# A nanobody against a DUF3194 protein: design review

The nanobody covered a largely helical surface of a DUF3194 domain-containing protein from Bacillaceae. The site combined a helix near the C-terminus, rich in methionine and tyrosine, with the short tail after it and a neighboring patch of histidine, tyrosine and glutamate.

Target sequence: MVDEQLIRYAAPELYQRMMETFSAFHIHPYEVQATLLKKESGYDVTIRFSSNFSQVVTAHFSYEQASHPDEEVNRFFENAANQCRSVLMAEYYKMIKP

Starting nanobody: EVQLVESGGGLVQPGGSLTLSCAASGFTFPGYVAAWYRQAPGKKRELVAGIFLGSLTIYADSVKGRFTISRDNAKNSVYLQMNSLRAEDTAVYYCAAMSRPPSRGPTPERYWGQGTLVTVSS

Backbone model:
């Protein structure tokens, strides 16, 4: 769909906050995929992770929140990073068994 | 050609320290999980430590607090710092690199080094 965009290009401040948060949770950019869909009132943000990016979390943020990320944005990324860490640890633990 | 080359093994006294290195080539190392395994005579190969694409790590209970795994993606390398070494740590240590989920392909790739011997003996 022409409407869905990579968050890095469409909302660079939001992307920066996401990367800071996920880095603090020790999650590499290759382990997540973040997109947004532009709406009249703001963005629908989707973060995908785990095998084949099958795990999905979503939120809606206003254009102001996308330009000036607030505590609601911070909590969303922290919750997403925590969930992502748990799933990745489980998948990687199975993977590295001898 | 994919290669993982371990170095740094040798003879060390109990209580001593040793750093193992593993240099990767022939693949996009930063996209891989890396791990150290060891195999002592008469025993099965066991996981020692793993490090994920970021800095998330896993350690075997027997080495927690004594060993530290790290990686340097710019040098395509992974390291194992071994402190407070014990006779029970004597083994051939192997570096491995594995495709992360999700990977480009449906089947994870796993590559092994040839191993480096660590002997802890007085």
């Amino acid at each position: 769909m022409v409407d869905e965009q990579l968050i890095r290009y469409a909302a660079p401040e939001l992307y920066q906050r996401m990367m800071e948060t996920f880095s603090a949770f020790h999650i590499h950019p290759y382990e997540v995929q973040a997109t947004l869909l532009k709406k009249e009132s703001g963005y629908d943000v989707t973060i995908r992770f785990s095998s084949n990016f099958s795990q999905v979390v979503t939120a809606h943020f206003s254009y102001e929140q996308a330009s000036h990320p607030d505590e609601e944005v911070n909590r969303f990324f922290e919750n997403a990073a925590n969930q992502c860490r748990s799933v990745l640890m489980a998948e990687y633990y199975k993977m590295i068994k001898p | 050609e994919v290669q993982l080359v371990e170095s740094g093994g040798g003879l060390v006294q109990p209580g001593g320290s040793l750093t193992l290195s593993c240099a990767a080539s022939g693949f996009t190392f930063p996209g891989y999980v890396a791990a150290w395994y060891r195999q002592a005579p008469g025993k099965k190969r066991e996981l020692v430590a793993g490090i994920f694409l970021g800095s998330l790590t896993i350690y075997a209970d027997s080495v927690k607090g004594r060993f530290t795994i790290s990686r340097d993606n710019a040098k395509n390398s992974v390291y194992l710092q071994m402190n407070s070494l014990r006779a029970e740590d004597t083994a051939v240590y192997y570096c491995a690199a594995m495709s992360r989920p999700p990977s480009r392909g449906p089947t994870p790739e796993r590559y092994w080094g040839q191993g480096t011997l660590v002997t802890v003996s007085s």

Nothing was measured in a laboratory: every structure and outcome here was computed. Residues are numbered sequentially along each chain, not by an antibody scheme.

## 1. F52Y

The candidate carrying F52Y was predicted to bind less well than the starting design, which was retained. In the binder's CDR2, Phe52 had rested against Met89 and Tyr92 of the target helix. The tyrosine version could not be placed reliably on the target, so a poor fit of the added hydroxyl is only a guess.

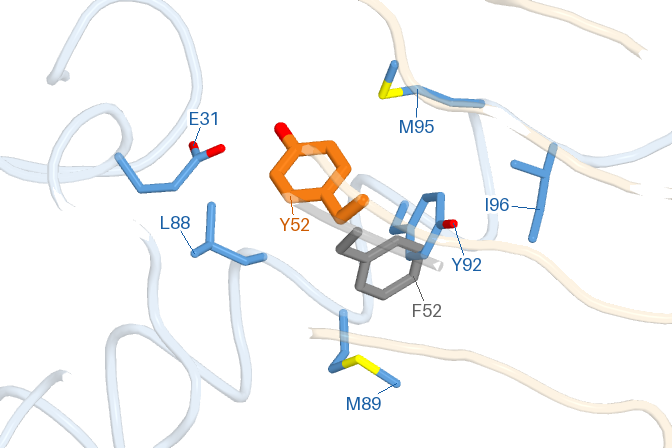
F52Y near target Met89 and Tyr92, with the old side chain gray, the new one orange and target residues blue. The close-ups each come from a single predicted structure, whose polar contacts are dashed; the discussion ignores those that don't recur across predictions.

## 2. G54N

Calculations indicated that G54N disfavored complex formation, and the starting design stayed. Gly54 in CDR2 had only grazed the target's His26, His28 and Glu31. With asparagine there was no trustworthy model of the complex to inspect. The loop may need glycine's small size or backbone freedom here.

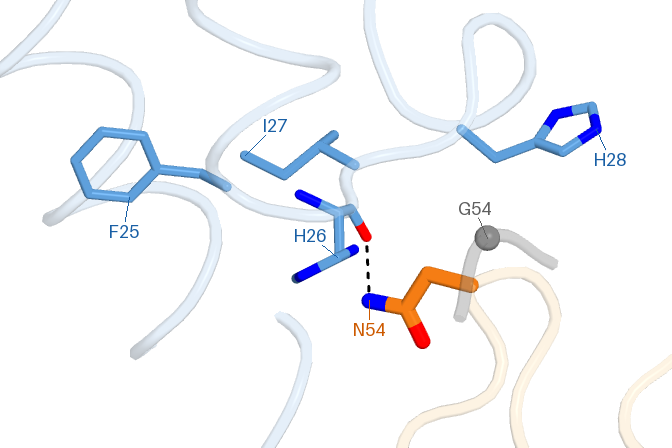
G54N beside target Phe25, His26, Ile27 and His28.

## 3. S55G

Adding S55G was expected to make binding tighter, and this candidate became the best design so far. Ser55 in CDR2 had lain against the target's His26 and hydrogen-bonded to it, whereas glycine hardly reached it. Elsewhere, binder Arg100 gained contact with target Glu31 and a hydrogen bond to target Tyr92, while binder Ala35 replaced Ile58 against target Ile96. A more flexible loop may have let the binder settle in a way that outweighed the lost bond.

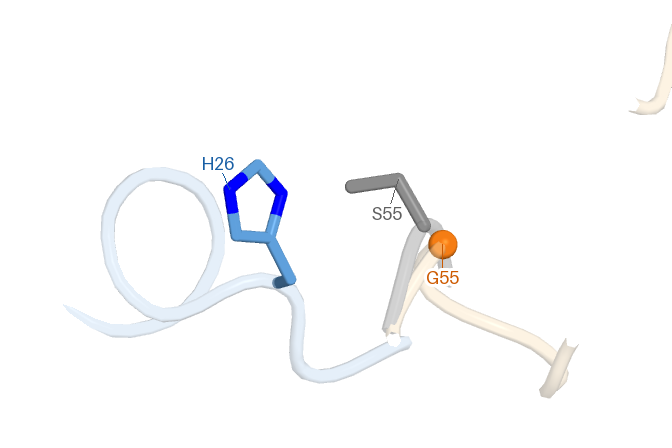
S55G beside target His26.

## 4. P101L

P101L was expected to strengthen the complex, and it was carried forward with S55G. In the best design so far, Pro101 of CDR3 had merely brushed the target's Ser51. Leucine instead packed against target Tyr30, whose ring suits a nonpolar partner.

Next door, binder Arg100 gave up hydrogen bonds to the target's Tyr92 and Ser50 backbone, gaining salt bridges with Glu31 and Glu91 and contact with Met95. The benefit could have come from the new packing, the charge pairing or both.

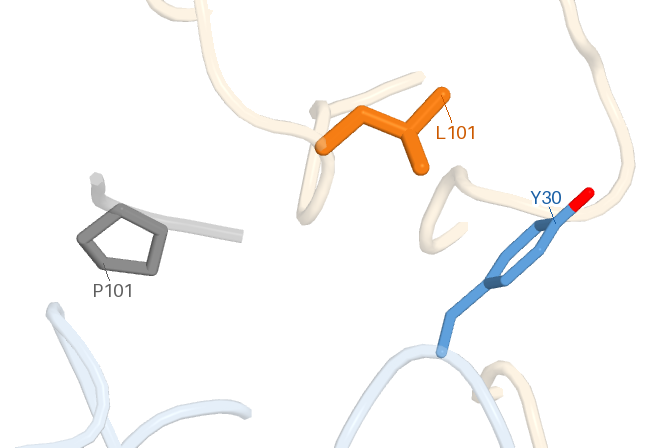
P101L beside target Tyr30, with the old binder laid onto the new pose.

## 5. S99F

With S99F in place, predicted binding was weaker than for the best design so far, S55G+P101L, and the swap was dropped. Serine and phenylalanine at this CDR3 position each made only glancing contact with target Met95. Binder Pro102 gained contact with target Phe53, but binder Val33 lost target Tyr92 and binder Phe52 lost target Met89. The ring probably disturbed its own neighbors without finding a partner on the target.

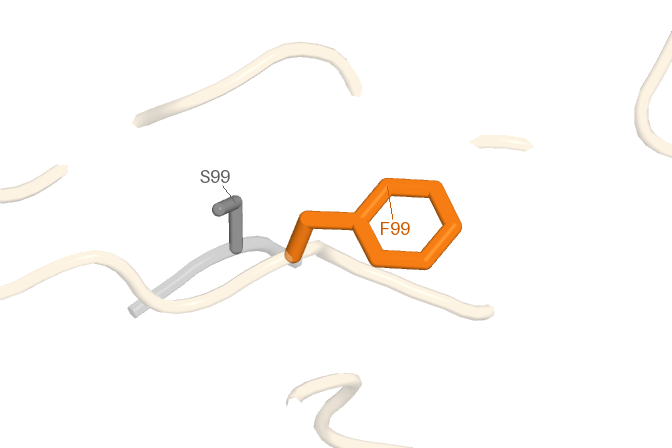
S99F, with no target residue close enough to be drawn.

## 6. G50M

Much weaker binding was computed for G50M, so glycine stayed. Gly50 in CDR2 had scarcely met target Ile96, while methionine pressed against both Met95 and Ile96. In exchange, the binder's Val33, Phe52 and Leu53 lost their respective contacts with target Tyr92, Met89 and Glu31. The long side chain seemed to occupy room needed for the surfaces to fit together.

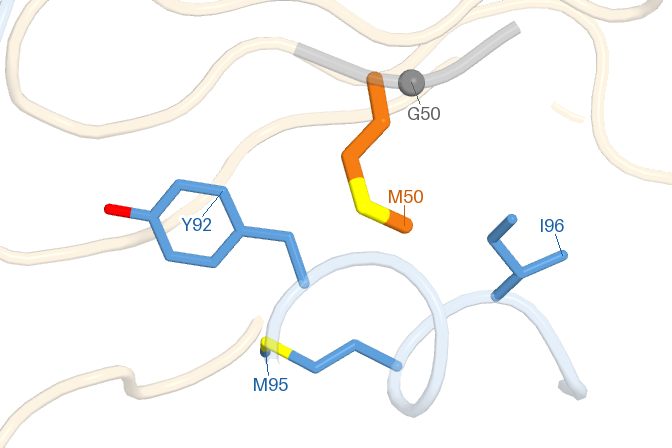
G50M near target Tyr92, Met95 and Ile96.

## 7. L53I

The L53I candidate fell far short of the best design so far in predicted binding and was set aside. Leu53 in CDR2 had contacted the target's His28 and Glu31. Isoleucine kept only His28, and binder Leu101 came away from target Tyr30. The two side chains are similar in size and hydrophobicity, which points to shape: branching next to the backbone probably suited this patch poorly.

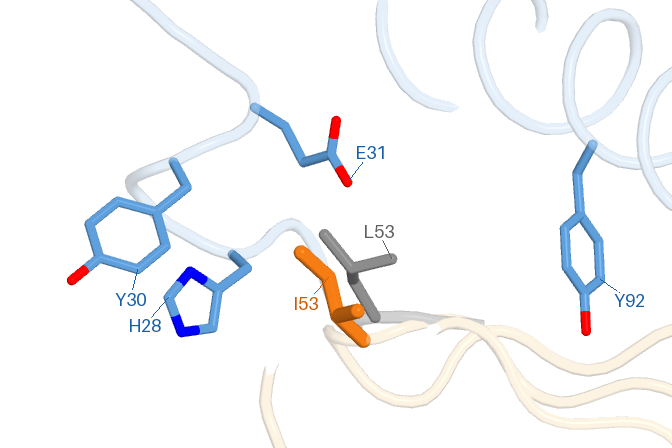
L53I near target His28, Tyr30 and Glu31.

## 8. F52I

The calculations indicated that F52I strongly disfavored the complex, and it was not kept. Isoleucine at this CDR2 site held on to target Tyr92 but lost Met89. Binder Ile58 picked up both, yet binder Tyr37 lost its packing with target Ile96, as did binder Leu53 and Arg100 with target Glu31. Hydrophobicity alone was evidently insufficient, and the branched side chain may have unsettled the loop.

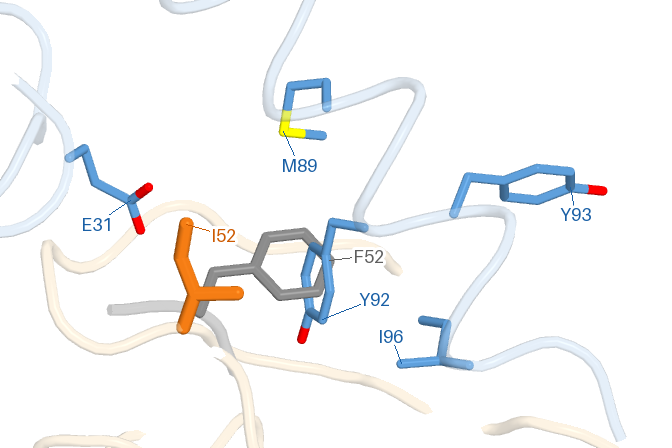
F52I near target Glu31, Met89 and Tyr92.

## 9. I58R

Introducing I58R was predicted to make binding much weaker, so isoleucine remained. Either side chain at this CDR2 position lay against the target's Tyr93 and Ile96, so the local contacts did not explain the drop. Placing a charge on that largely nonpolar surface was a plausible cost. Farther away, binder Arg100 lost its salt bridge with target Glu91, and binder Leu101 left target Tyr30.

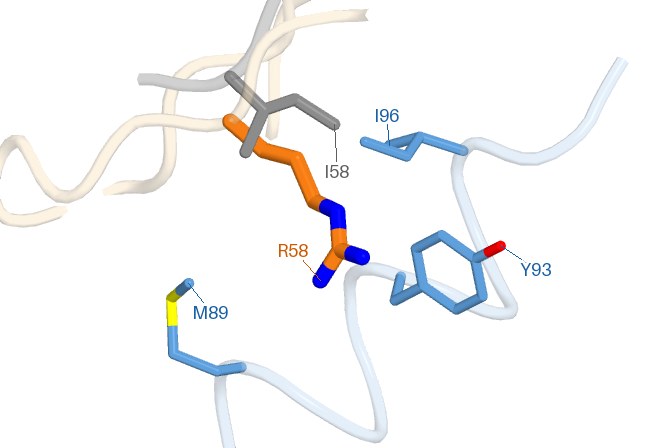
I58R near target Met89, Tyr93 and Ile96.

## 10. G50L

G50L was expected to weaken the complex greatly and was discarded. Where the binder's glycine had skimmed target Ile96, leucine found no lasting contact, and the nanobody shifted on the target. Its framework residue Tyr37 lost a hydrogen bond to the backbone of target Ile96, along with packing against Pro98. As with methionine, bulk here appeared to prevent a close fit.

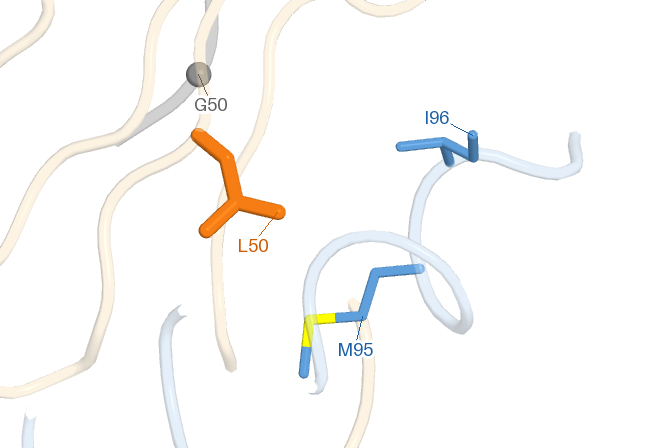
G50L near target Met95 and Ile96.

## 11. R110T

With R110T, modelled binding was far weaker than for the best design so far, and arginine was retained. Arg110 in CDR3 had hydrogen-bonded to the backbone of target Met95 and Lys97, where the helix runs into the tail. Threonine made no consistent contact, and binder Met98 also lost target Met95. Arginine's length and hydrogen-bond donors probably suited the carbonyls left exposed at a helix end.

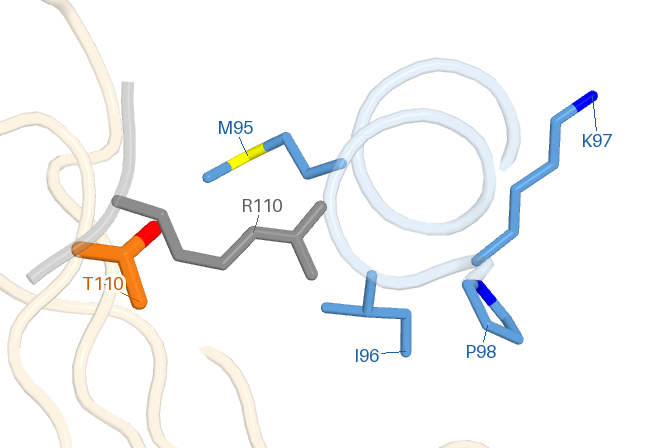
R110T near target Met95, Ile96, Lys97 and Pro98.

## 12. G50A

The computed result for G50A was weaker binding, leaving S55G+P101L as the best design so far. Alanine turned glycine's faint contact with target Ile96 into packing, but binder Tyr37 stopped packing there. Binder Val33 and Phe52 also lost target Tyr92 and Met89, respectively. Even a methyl group seemed to crowd this CDR2 site, though it cost less than methionine or leucine.

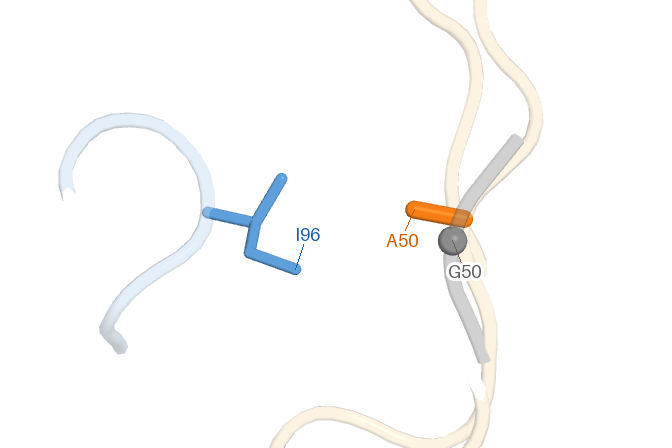
G50A beside target Ile96.

## 13. F52G

The candidate with F52G outperformed the best design so far in predicted binding, and F52G+S55G+P101L went forward. Removing the ring gave up its packing against target Met89 and Tyr92, leaving only a marginal contact with Tyr92. Other CDR2 residues took over: Leu56 reached target Tyr92, and Ile58 reached target Met89 and Tyr92.

Glycine may have let the loop close against the helix in a way that phenylalanine, tyrosine and isoleucine did not. Binder Ile58 had gained the same contacts under F52I, so those alone could not explain the improvement.

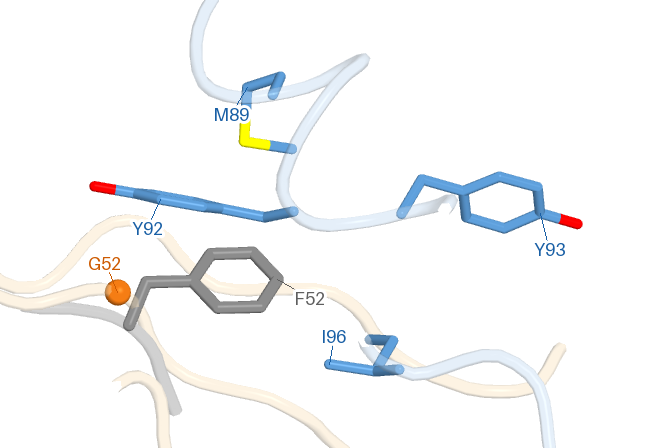
F52G near target Met89, Tyr92, Tyr93 and Ile96.

## 14. R110Q

According to the calculations, R110Q disfavored complex formation, and it was dropped. Glutamine can donate hydrogen bonds, but it did not replace those from the CDR3 arginine to the backbone of target Met95 and Lys97. Binder Tyr37 also lost its packing against target Ile96 and Pro98. Polarity without arginine's reach or charge was apparently not enough.

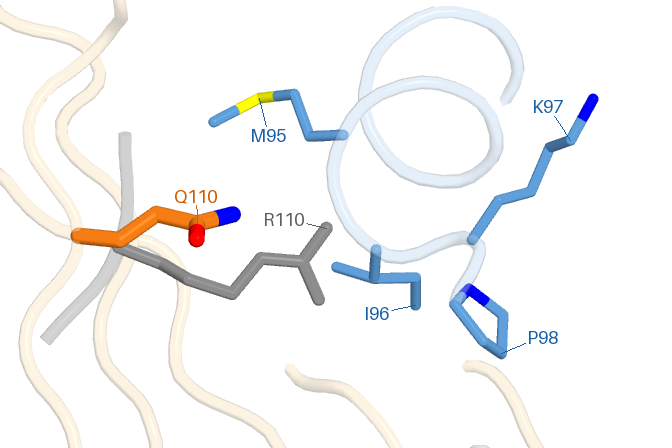
R110Q near target Met95, Ile96, Lys97 and Pro98.

## 15. G54Y

Adding G54Y was expected to loosen binding considerably, so glycine was kept. Gly54 had sat at the fringe of target His26, Ile27 and His28. Tyrosine covered target His28, Tyr30 and Glu31, exactly the contacts that its CDR2 neighbor Leu53 then lost. The ring appeared to displace a better-suited residue, and it may also have restricted the loop's backbone.

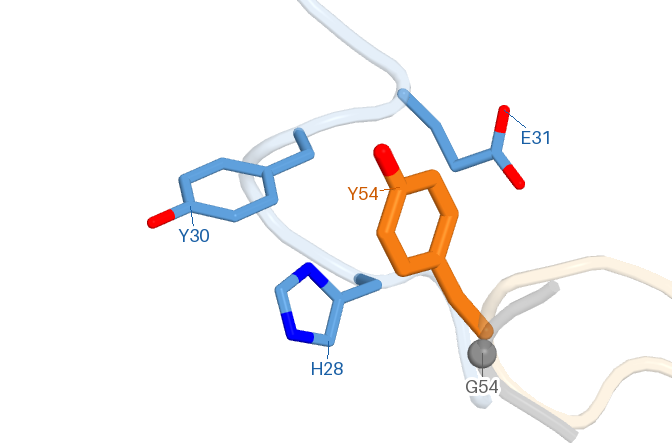
G54Y near target His28, Tyr30 and Glu31, with the old binder laid onto the new pose.

## 16. L53I

L53I, now on the background containing F52G, was predicted to weaken the complex sharply and was rejected. Binder Leu53 had spanned target His28, Tyr30 and Glu31, while isoleucine again held only His28. Binder Leu101 once more lost target Tyr30. The same pattern on both backgrounds suggested that leucine's shape helped CDR2 and CDR3 share this patch.

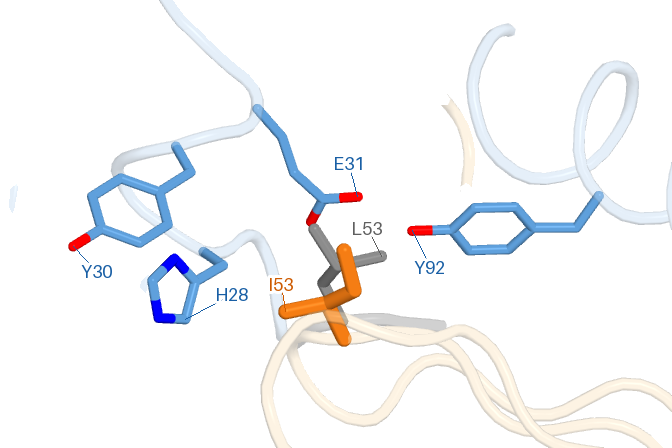
L53I near target His28, Tyr30, Glu31 and Tyr92.

## 17. R110V

With R110V in place, computed binding was weaker than for the best design so far, which stood. Valine's short, nonpolar side chain could not supply the hydrogen bonds to the target's Met95 and Lys97 backbone, and binder Tyr37 lost contact with target Pro98. The missing bonds were a likely cost of every swap at this position, though they did not explain why threonine's penalty was larger.

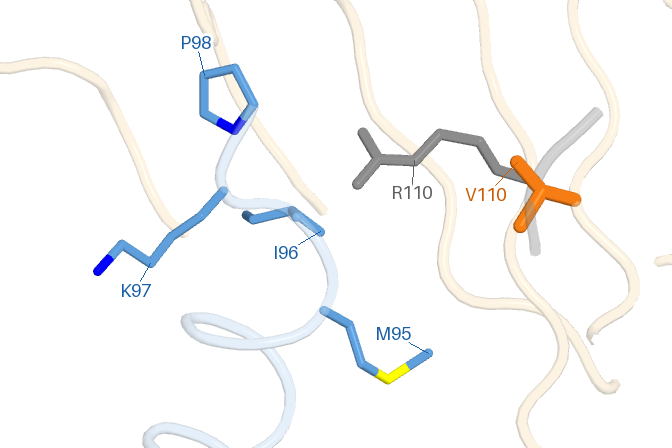
R110V near target Met95, Ile96, Lys97 and Pro98.

## 18. R100N

Weaker binding was computed for R100N, and the swap was not carried forward. Arg100 in CDR3 had formed salt bridges with target Glu31 and Glu91 while lying against Tyr92 and Met95. Asparagine retained only Met95. Binder Pro102 gained contact with target Ser51 and Asn52, but binder Leu101 lost target Tyr30. A short, neutral amide was presumably a poor substitute for a long cation between acidic residues.

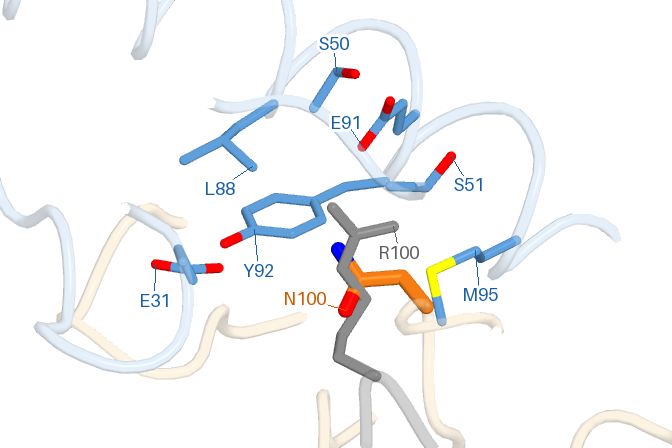
R100N near target Glu31, Glu91, Tyr92 and Met95.

## 19. S99I

The candidate bearing S99I was predicted to bind far less well than the best design so far, and serine stayed. Like serine, isoleucine hardly touched target Met95. The losses fell on its CDR3 neighbors, Met98 leaving target Met95 and Arg100 losing its salt bridge with target Glu31, and on binder Tyr37, which no longer packed against target Ile96. Together with S99F, this suggested that a bulky residue here disturbed the interface indirectly.

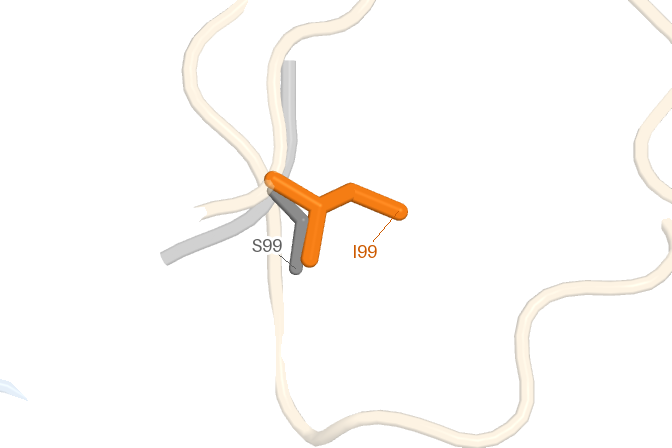
S99I, with no target residue near enough to be drawn.

## The resulting design

The best design overall was F52G+S55G+P101L, predicted to bind far better than the start and modelled with a confident interface.

Final nanobody: EVQLVESGGGLVQPGGSLTLSCAASGFTFPGYVAAWYRQAPGKKRELVAGIGLGGLTIYADSVKGRFTISRDNAKNSVYLQMNSLRAEDTAVYYCAAMSRLPSRGPTPERYWGQGTLVTVSS

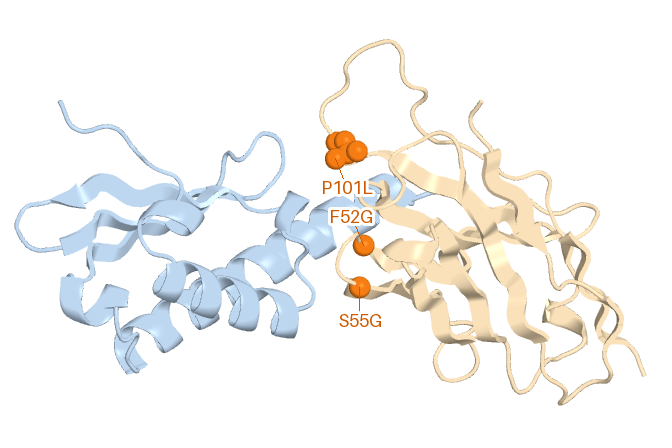
The whole final complex, with the target pale blue, the binder pale orange and the side chains changed by F52G+S55G+P101L as orange spheres.

## What this target wants from a binder

The predictions favored nonpolar cover over the target's Met89, Tyr92, Tyr93, Met95 and Ile96, supplied by binder Val33, Leu47, Leu56, Ile58 and Met98. On the adjoining patch, they favored binder Leu53 against target His28, Tyr30 and Glu31, with binder Leu101 sharing Tyr30.

Long, positive side chains suited the polar sites: binder Arg100 paired with target Glu31 and Glu91, and binder Arg110 bonded to the backbone of target Met95 and Lys97. The binder's Tyr37 added a hydrogen bond to the backbone of target Ile96. Its role, like those of binder Val33, Leu47, Leu56 and Met98, rested on modelled contacts alone, since none was swapped.

Around these residues, the predictions favored glycine at binder positions 50, 52, 54 and 55, and serine over bulky residues at 99. They argued against isoleucine at 53, arginine at 58, and shorter, neutral replacements at 100 or 110. They also argued against filling apparent gaps at 50 and 54, where new contacts with the target came at the expense of existing ones.